The target was a bacterial CBS domain-containing protein, of which the sequence used here may represent a single domain. The binding site comprised a helix and loop near the N terminus, together with neighboring strands and loops.

Target sequence: MPAKTAKDIMTTKVVTVKPSTSIEDAARLLVRRKISGVPVVDEKDKTKVVGVLTEADLLASPAGAKTVADVMKKRVISVSPDTSVDEIAETLVKKKIKRVPVIDAGKLVGIVSRIDVLRAKYGQ

The binder was a 122-residue nanobody (VHH), numbered sequentially along the chain rather than by an antibody scheme.

Starting sequence: QVQLQESGGGLVQAGGSLRLSCAAAGRTSSLNAMGWFRQAPGKEREFVGTMLLATGYTYYADSVKGRFIISRDNAKNTVYLQMNSLKPEDTAVYYCAATTSDRPFLKSVDYWGQGTQVTVSS

The predicted pose of the binder on its target:
């Protein structure tokens, strides 16, 4: 059997926000969906990742911040569809992130969480 | 609430090409992916390939990679399977498949077509 990679374990319908999304709407989205962070995608091209937004970014928001653009991180750690599960696990641990976007030819195609990795290694 | 209709199957000589179509009708806006499976006589249905409808990302079984190409029309209600460099082992009934799930096809298929026969003669 071939080894599993990101494309085999990823969530393919990815919850995202835009830079113009309000902090309130982004916070409600994270709470409603029970997720710790989301990719931020371009206003015109929803497959182009321009940042990442986490619960921590929202909690650390400075006074006067209004939108995702004001608080998001612009450096995005990602993997490819062919990145092995072991390599994904290493990335999540080494970079101290809970979720990693999967990008193919510059386009967001999925997302992998720590639990997705654990399920792939130890689950059914 | 989604109906899939395949067409384009037939008989072709080894080395030849054939293009299958799958038209989707109904509540197609809920679909996340469309793709193809096949079943040869005496074998289990096997994955051929898929397209994520939001992005156009395609993913293929190793046995067809580089020979088969999935594409779609501008309306995104129809996907195609272009089958090139056909081999006798590609002989099978080909099924269109679609899912609303946000997981890869291997975990769930919500809708199946009726299938179309492809026969590759040597």
């Amino acid at each position: 059997m071939p080894a599993k990679t990101a494309k085999d374990i990823m969530t393919t319908k990815v919850v995202t926000v835009k830079p113009s999304t309000s902090i309130e709407d982004a916070a409600r989205l994270l709470v409603r969906r029970k997720i710790s962070g989301v990719p931020v995608v371009d206003e015109k091209d929803k497959t182009k990742v321009v940042g990442v937004l986490t619960e921590a970014d929202l909690l650390a928001s400075p006074a006067g911040a209004k939108t995702v653009a004001d608080v998001m991180k612009k450096r995005v750690i990602s993997v490819s569809p062919d990145t092995s599960v072991d390599e994904i696990a290493e990335t999540l641990v080494k970079k101290k992130i809970k979720r990693v976007p999967v990008i193919d030819a510059g386009k967001l195609v999925g997302i992998v969480s720590r639990i997705d990795v654990l399920r792939a290694k130890y689950g059914q | 609430q989604v109906q899939l209709q395949e067409s384009g199957g037939g008989l072709v000589q080894a080395g030849g090409s054939l293009r299958l179509s799958c038209a989707a009708a109904g509540r197609t806006s809920s679909l996340n992916a469309m793709g193809w499976f096949r079943q040869a006589p005496g074998k289990e249905r096997e994955f051929v390939g898929t397209m994520l409808l939001a992005t156009g990302y395609t993913y293929y079984a190793d046995s067809v990679k580089g020979r088969f190409i999935i594409s779609r029309d501008n309306a995104k209600n129809t996907v195609y399977l272009q089958m090139n460099s056909l081999k006798p082992e590609d002989t099978a009934v080909y099924y269109c498949a679609a899912t609303t799930s946000d997981r890869p096809f291997l975990k769930s298929v919500d809708y199946w077509g009726q299938g179309t026969q492809v026969t590759v003669s040597s």

All structures and outcomes reported here were computed, and they remain plausible predictions that have not been tested by experiment. Each candidate was built on, and compared with, the best design up to that point, termed the parent.

Candidate 1 changed L to E at position 52, in CDR2, where the leucine lay against target T12. The mutation was predicted to compromise affinity for the target. No reliable complex was obtained, possibly because a carboxylate is costly to bury where a nonpolar side chain had covered the threonine.

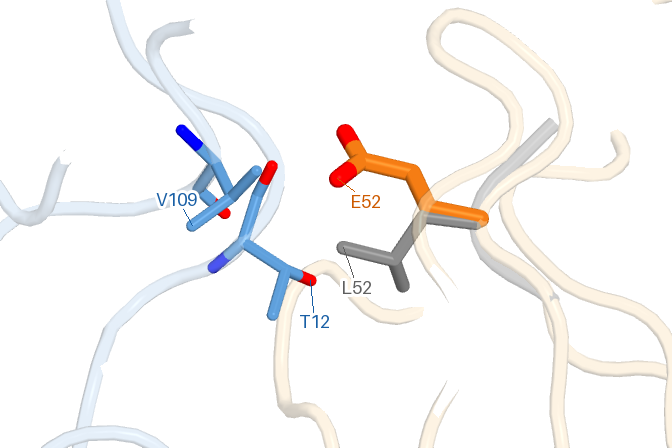
L to E at binder position 52, laid onto the parent's pose near target T12 and V109, with the old side chain in gray, the new one in orange and target residues in blue. Throughout, dashed lines are the polar contacts of just the one model drawn; the text counts only contacts that most of the models share.

Candidate 2 changed P to R at position 104, in CDR3, where the proline rested on target D8. This weakened predicted binding, and the binder could not be placed with confidence. Arginine might in principle have paired with D8, but the compact proline ring, which restrains the backbone, was probably better suited to this part of the loop.

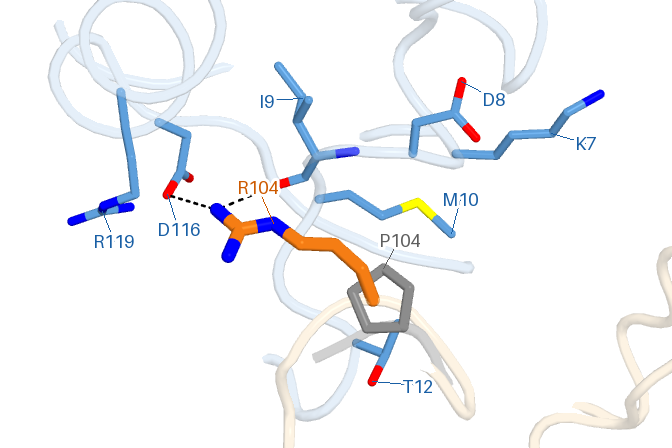
P to R at binder position 104, with target K7, D8, I9, M10, T12, D116 and R119.

Candidate 3 changed R to S at position 103, a CDR3 residue whose positive charge lay close to that of target R119. Benchmarked against the parent, the variant ranked lower for predicted binding, and its docking was uncertain. Removing an apparent repulsion was therefore not sufficient, and the contacts did not explain the loss.

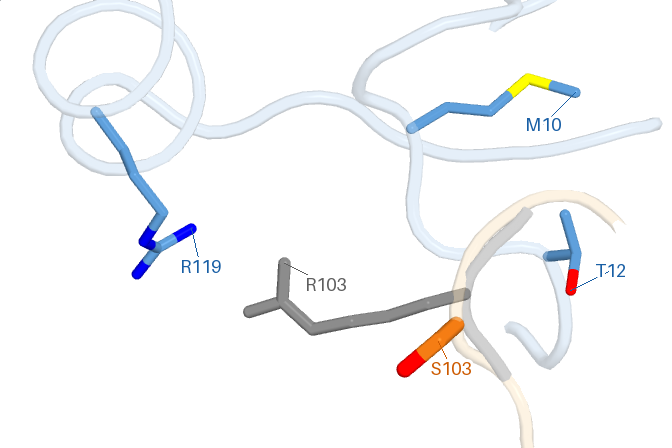
R to S at binder position 103, with target M10, T12 and R119.

Candidate 4 changed L to N at position 52, replacing the leucine that covered target T12. Our calculations indicated that this disfavored complex formation, and no dependable pose emerged. Since a neutral amide and a charged carboxylate had both fared poorly, the position probably needed nonpolar surface.

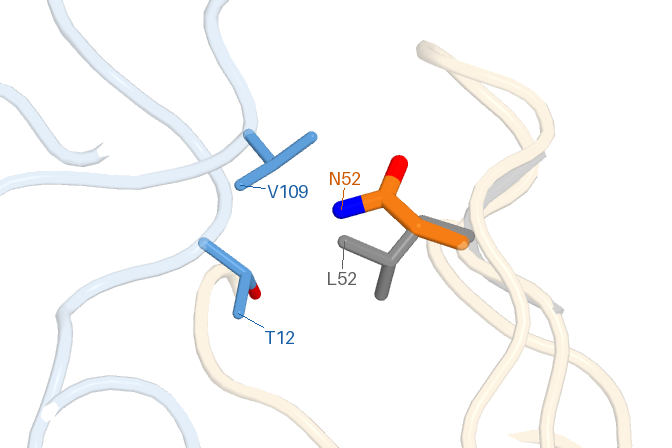
L to N at binder position 52, laid onto the parent's pose near target T12 and V109.

Candidate 5 changed K to L at position 107 of the binder, a CDR3 lysine that only grazed target Q124. The mutation lowered the expected affinity and left the binding mode unresolved. So marginal a contact could not readily account for the result. The starting design remained the parent.

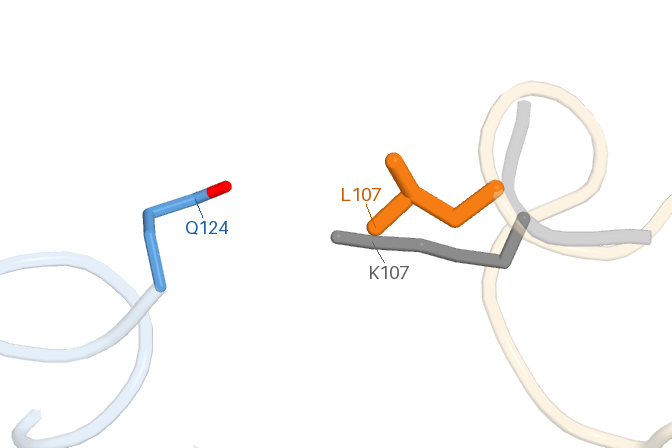
K to L at binder position 107, with target Q124.

Candidate 6 changed T to S at position 55, in CDR2, where the threonine lightly touched target T47, K107, L108 and V109. This improved predicted binding. Serine kept the same light contacts, so no new interaction explained the gain, although losing a methyl group may have eased a close fit against the target strand. This candidate became the parent.

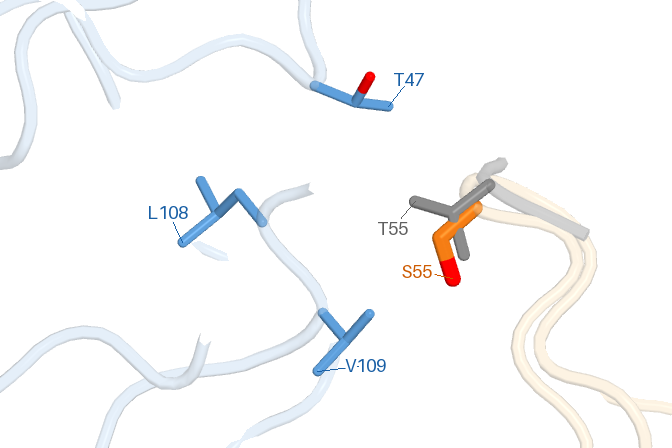
T to S at binder position 55, with target T47, L108 and V109.

Candidate 7 changed S to L at position 55, where the serine skimmed target T47 and the strand from K107 to V109. Relative to the parent, the variant ranked far lower for predicted binding. No credible complex was found, which suggested that there was too little room for a bulky side chain.

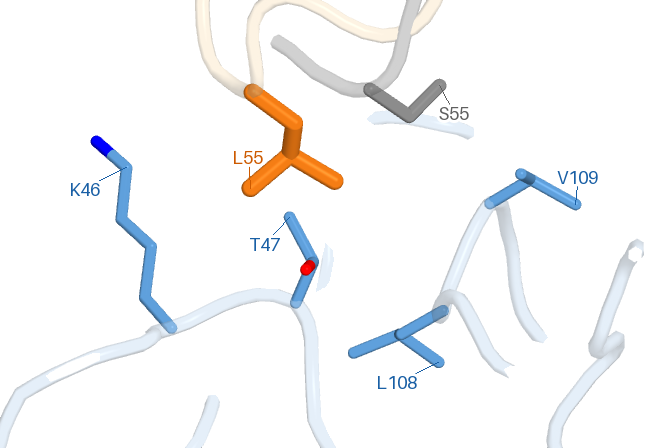
S to L at binder position 55, with target K46, T47, L108 and V109.

Candidate 8 changed A to L at position 54, a CDR2 alanine that just reached target T47. The calculations indicated that this favored complex formation. Leucine made substantial contact with T47, probably filling space that alanine had left empty. In CDR3, binder T100 gained a backbone hydrogen bond to target K13 and binder F105 settled against target K7, while binder P104 lost contact with target I9. The mutation was carried forward alongside S55.

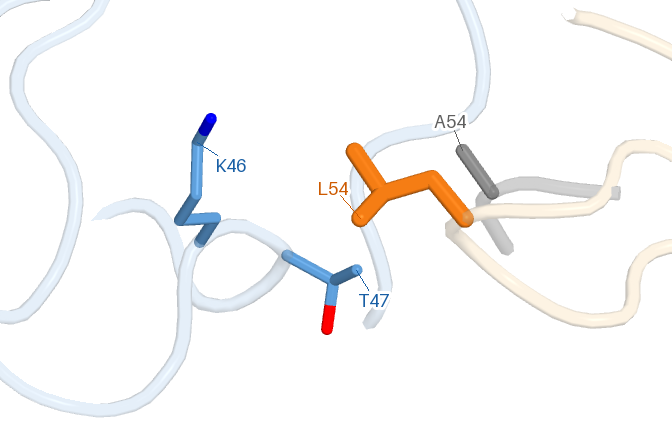
A to L at binder position 54, with target K46 and T47.

Candidate 9 changed S to M at position 55, again replacing the serine that brushed target T47, K107, L108 and V109. The mutation was predicted to compromise affinity severely, and the model settled on no trustworthy arrangement. Methionine is more flexible than leucine yet fared similarly, pointing to size as the likely limit.

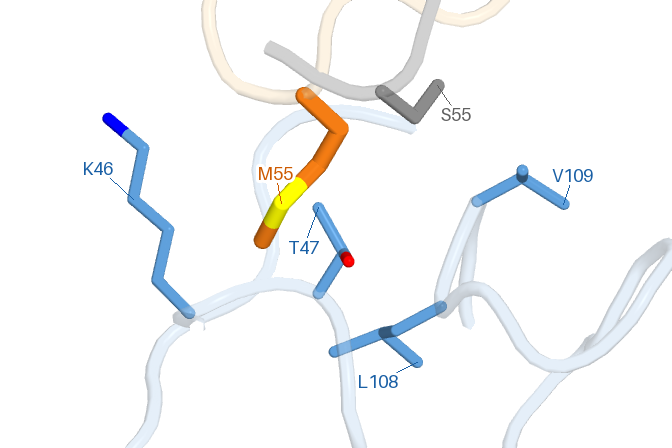
S to M at binder position 55, with target K46, T47, L108 and V109.

Candidate 10 combined L to I at position 54, S to N at position 55 and T to S at position 100. In the parent, these residues respectively leaned on target T47, lightly touched T47 and the adjacent strand, and formed a backbone hydrogen bond to target K13. Together the mutations greatly weakened predicted binding, and no reliable pose remained. Asparagine may have crowded position 55, but its effect could not be separated from the others.

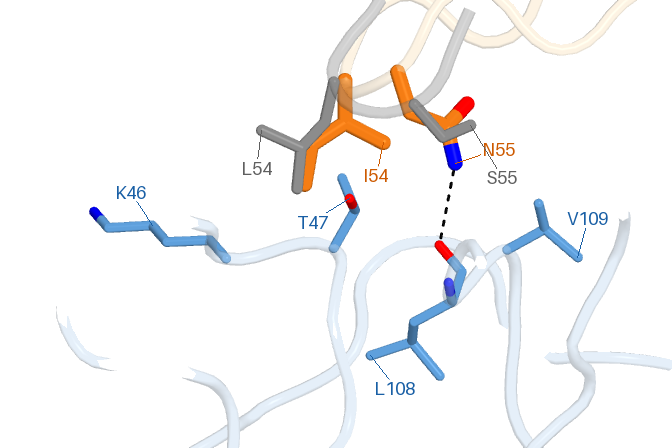
S to N at binder position 55 and L to I at position 54, with target K46, T47, L108 and V109.

Candidate 11 combined L to P at position 54, P to W at position 104 and F to Q at position 105. Binder L54 had contacted target T47, P104 had grazed target K7, D8, M10 and T12, and F105 had lain against target K7. The variant ranked far below the parent for predicted binding, with no well-defined complex. Adding a proline to CDR2 while removing one from CDR3 could have reshaped both loops, although no single mutation could be held responsible.

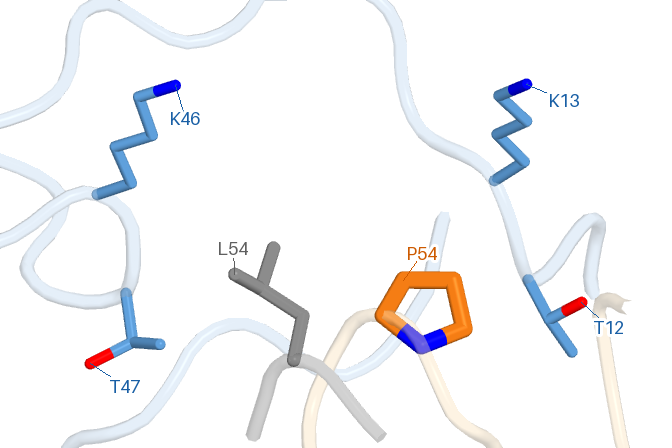
L to P at binder position 54, with target T12, K13, K46 and T47.

Candidate 12 combined L to I at position 54, Y to I at position 59 and D to S at position 102. Binder L54 had rested on target T47, and Y59, in CDR2, on target K7. Binder D102, in CDR3, had lain against target T11 and K13 and formed hydrogen bonds with T12, including a backbone-to-backbone pairing. Our calculations indicated that the combination disfavored complex formation.

In this variant, I54 met target K46 instead of T47, I59 made no stable contact, and F105 also left target K7. S102 preserved the hydrogen bonds to T12 and the contact with K13, but no longer lay against T11. Reduced coverage of K7 and T11 may have contributed, but the mutations were not tested separately. Candidate 8 remained the parent.

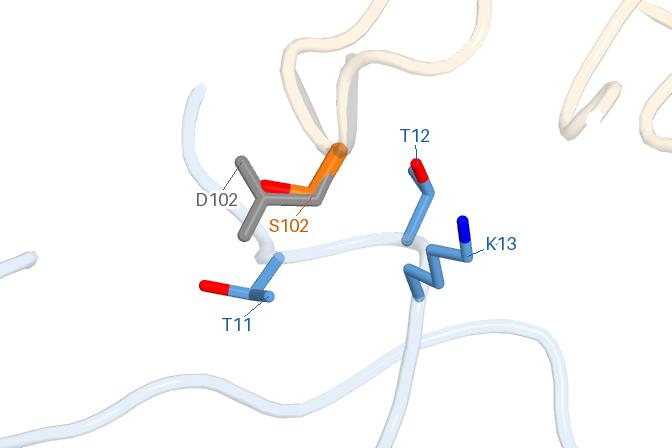
D to S at binder position 102, with target T11, T12 and K13.

Candidate 13 combined S to G at position 30, Y to D at position 59 and R to K at position 103. Binder S30, in CDR1, had made glancing contact with target K13, Y59 had lain against target K7, and R103 had sat near the like charge of target R119. The mutations together boosted predicted affinity.

G30 formed a backbone hydrogen bond to target K13, and D59 kept the contact with K7 while adding a salt bridge to it. K103 lightly touched target T11 and T12, with no close approach to R119. Binder P104 regained target I9, whereas F105 lost K7 and binder K107 came near the like charge of target K4. Better charge matching and glycine's backbone freedom were both plausible contributors, though none of the mutations was isolated. All three were carried forward.

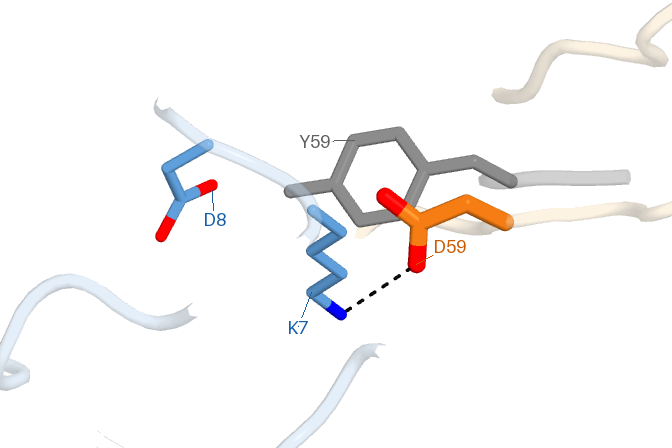
Y to D at binder position 59, with target K7 and D8.

Candidate 14 changed L to F at position 54, where the leucine sat against target T47. This sharply weakened predicted binding. Phenylalanine contacted both K46 and T47 of the target, so the contacts alone did not explain the decline. The rigid ring may have fitted this loop less well than leucine, which had apparently supplied enough bulk.

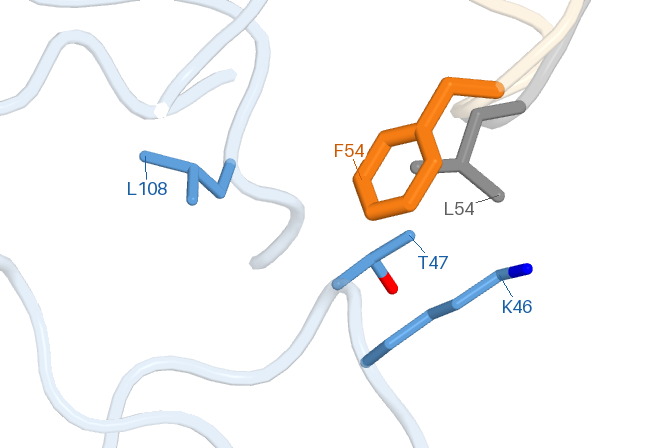
L to F at binder position 54, with target K46, T47 and L108.

Candidate 15 changed D to P at position 102, where the aspartate contacted target T11 and K13 and was hydrogen-bonded to T12. Benchmarked against the parent, the variant ranked much lower for predicted binding and could not be docked convincingly. Proline lacks both a polar side chain and an amide hydrogen, and it probably disturbed the backbone pairing with T12.

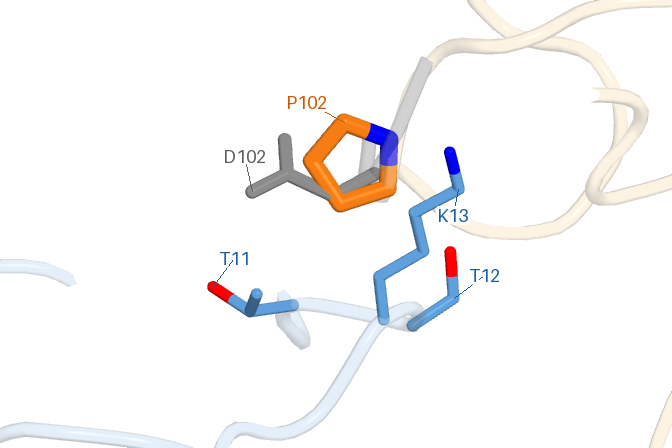
D to P at binder position 102, laid onto the parent's pose near target T11, T12 and K13.

Candidate 16 changed D to A at position 102, truncating the same residue beside target T11, T12 and K13. The calculations indicated that this strongly disfavored complex formation, and the pose was again uncertain. Alanine retains an ordinary backbone, so the side chain probably mattered as well. Serine had preserved the hydrogen bonds in candidate 12, suggesting that a polar group helped to hold this segment in place.

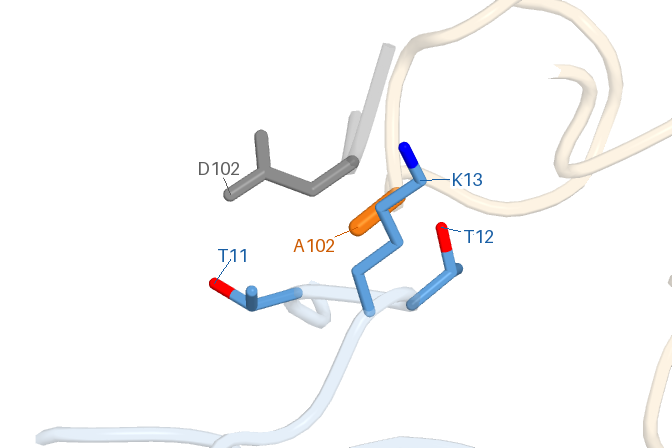
D to A at binder position 102, laid onto the parent's pose near target T11, T12 and K13.

The best design overall was candidate 13, which had a confidently modelled interface and ranked far above the starting design for predicted binding. It carried S to G at position 30, A to L at position 54, T to S at position 55, Y to D at position 59 and R to K at position 103.

Final sequence: QVQLQESGGGLVQAGGSLRLSCAAAGRTSGLNAMGWFRQAPGKEREFVGTMLLLSGYTDYADSVKGRFIISRDNAKNTVYLQMNSLKPEDTAVYYCAATTSDKPFLKSVDYWGQGTQVTVSS

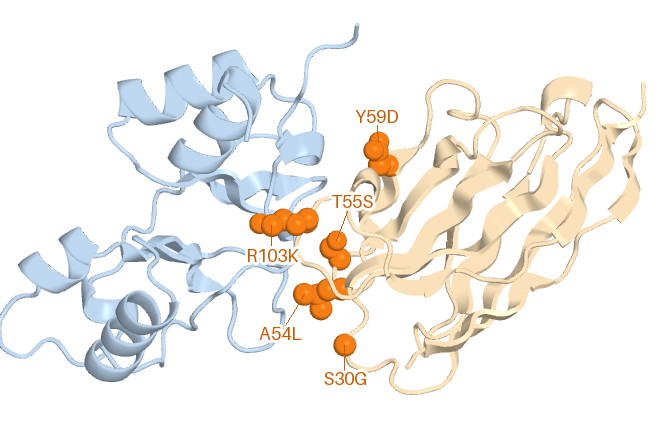
The final complex, with the target in pale blue, the binder in pale orange and the side chains that differ from the start as orange spheres.

Overall, the predictions favored a binder that engaged the target loop from T11 to K13 through hydrogen bonds. Binder D102 paired with the backbone of T12, N32 also bonded to T12, and G30 and T100 formed backbone hydrogen bonds to K13. On the adjoining target helix, proline at binder position 104 covered D8 and I9, and aspartate at position 59 complemented K7, although the latter was tested only in combination.

In CDR2, the predictions favored leucine at position 52 against target T12 and V109, and leucine at position 54 against T47. Position 55 was best served by a small serine, which in the final design made a backbone hydrogen bond to target K107. Binder Y57, which was never varied, covered target P81, D104 and V109.

The predictions argued against polar residues at binder position 52, phenylalanine at 54, large side chains at 55, alanine or proline at 102, and arginine at 104. They also favored keeping a long basic residue at binder positions 103 and 107, where serine and leucine, respectively, lowered predicted binding despite the lack of any evident stabilizing contact with the target.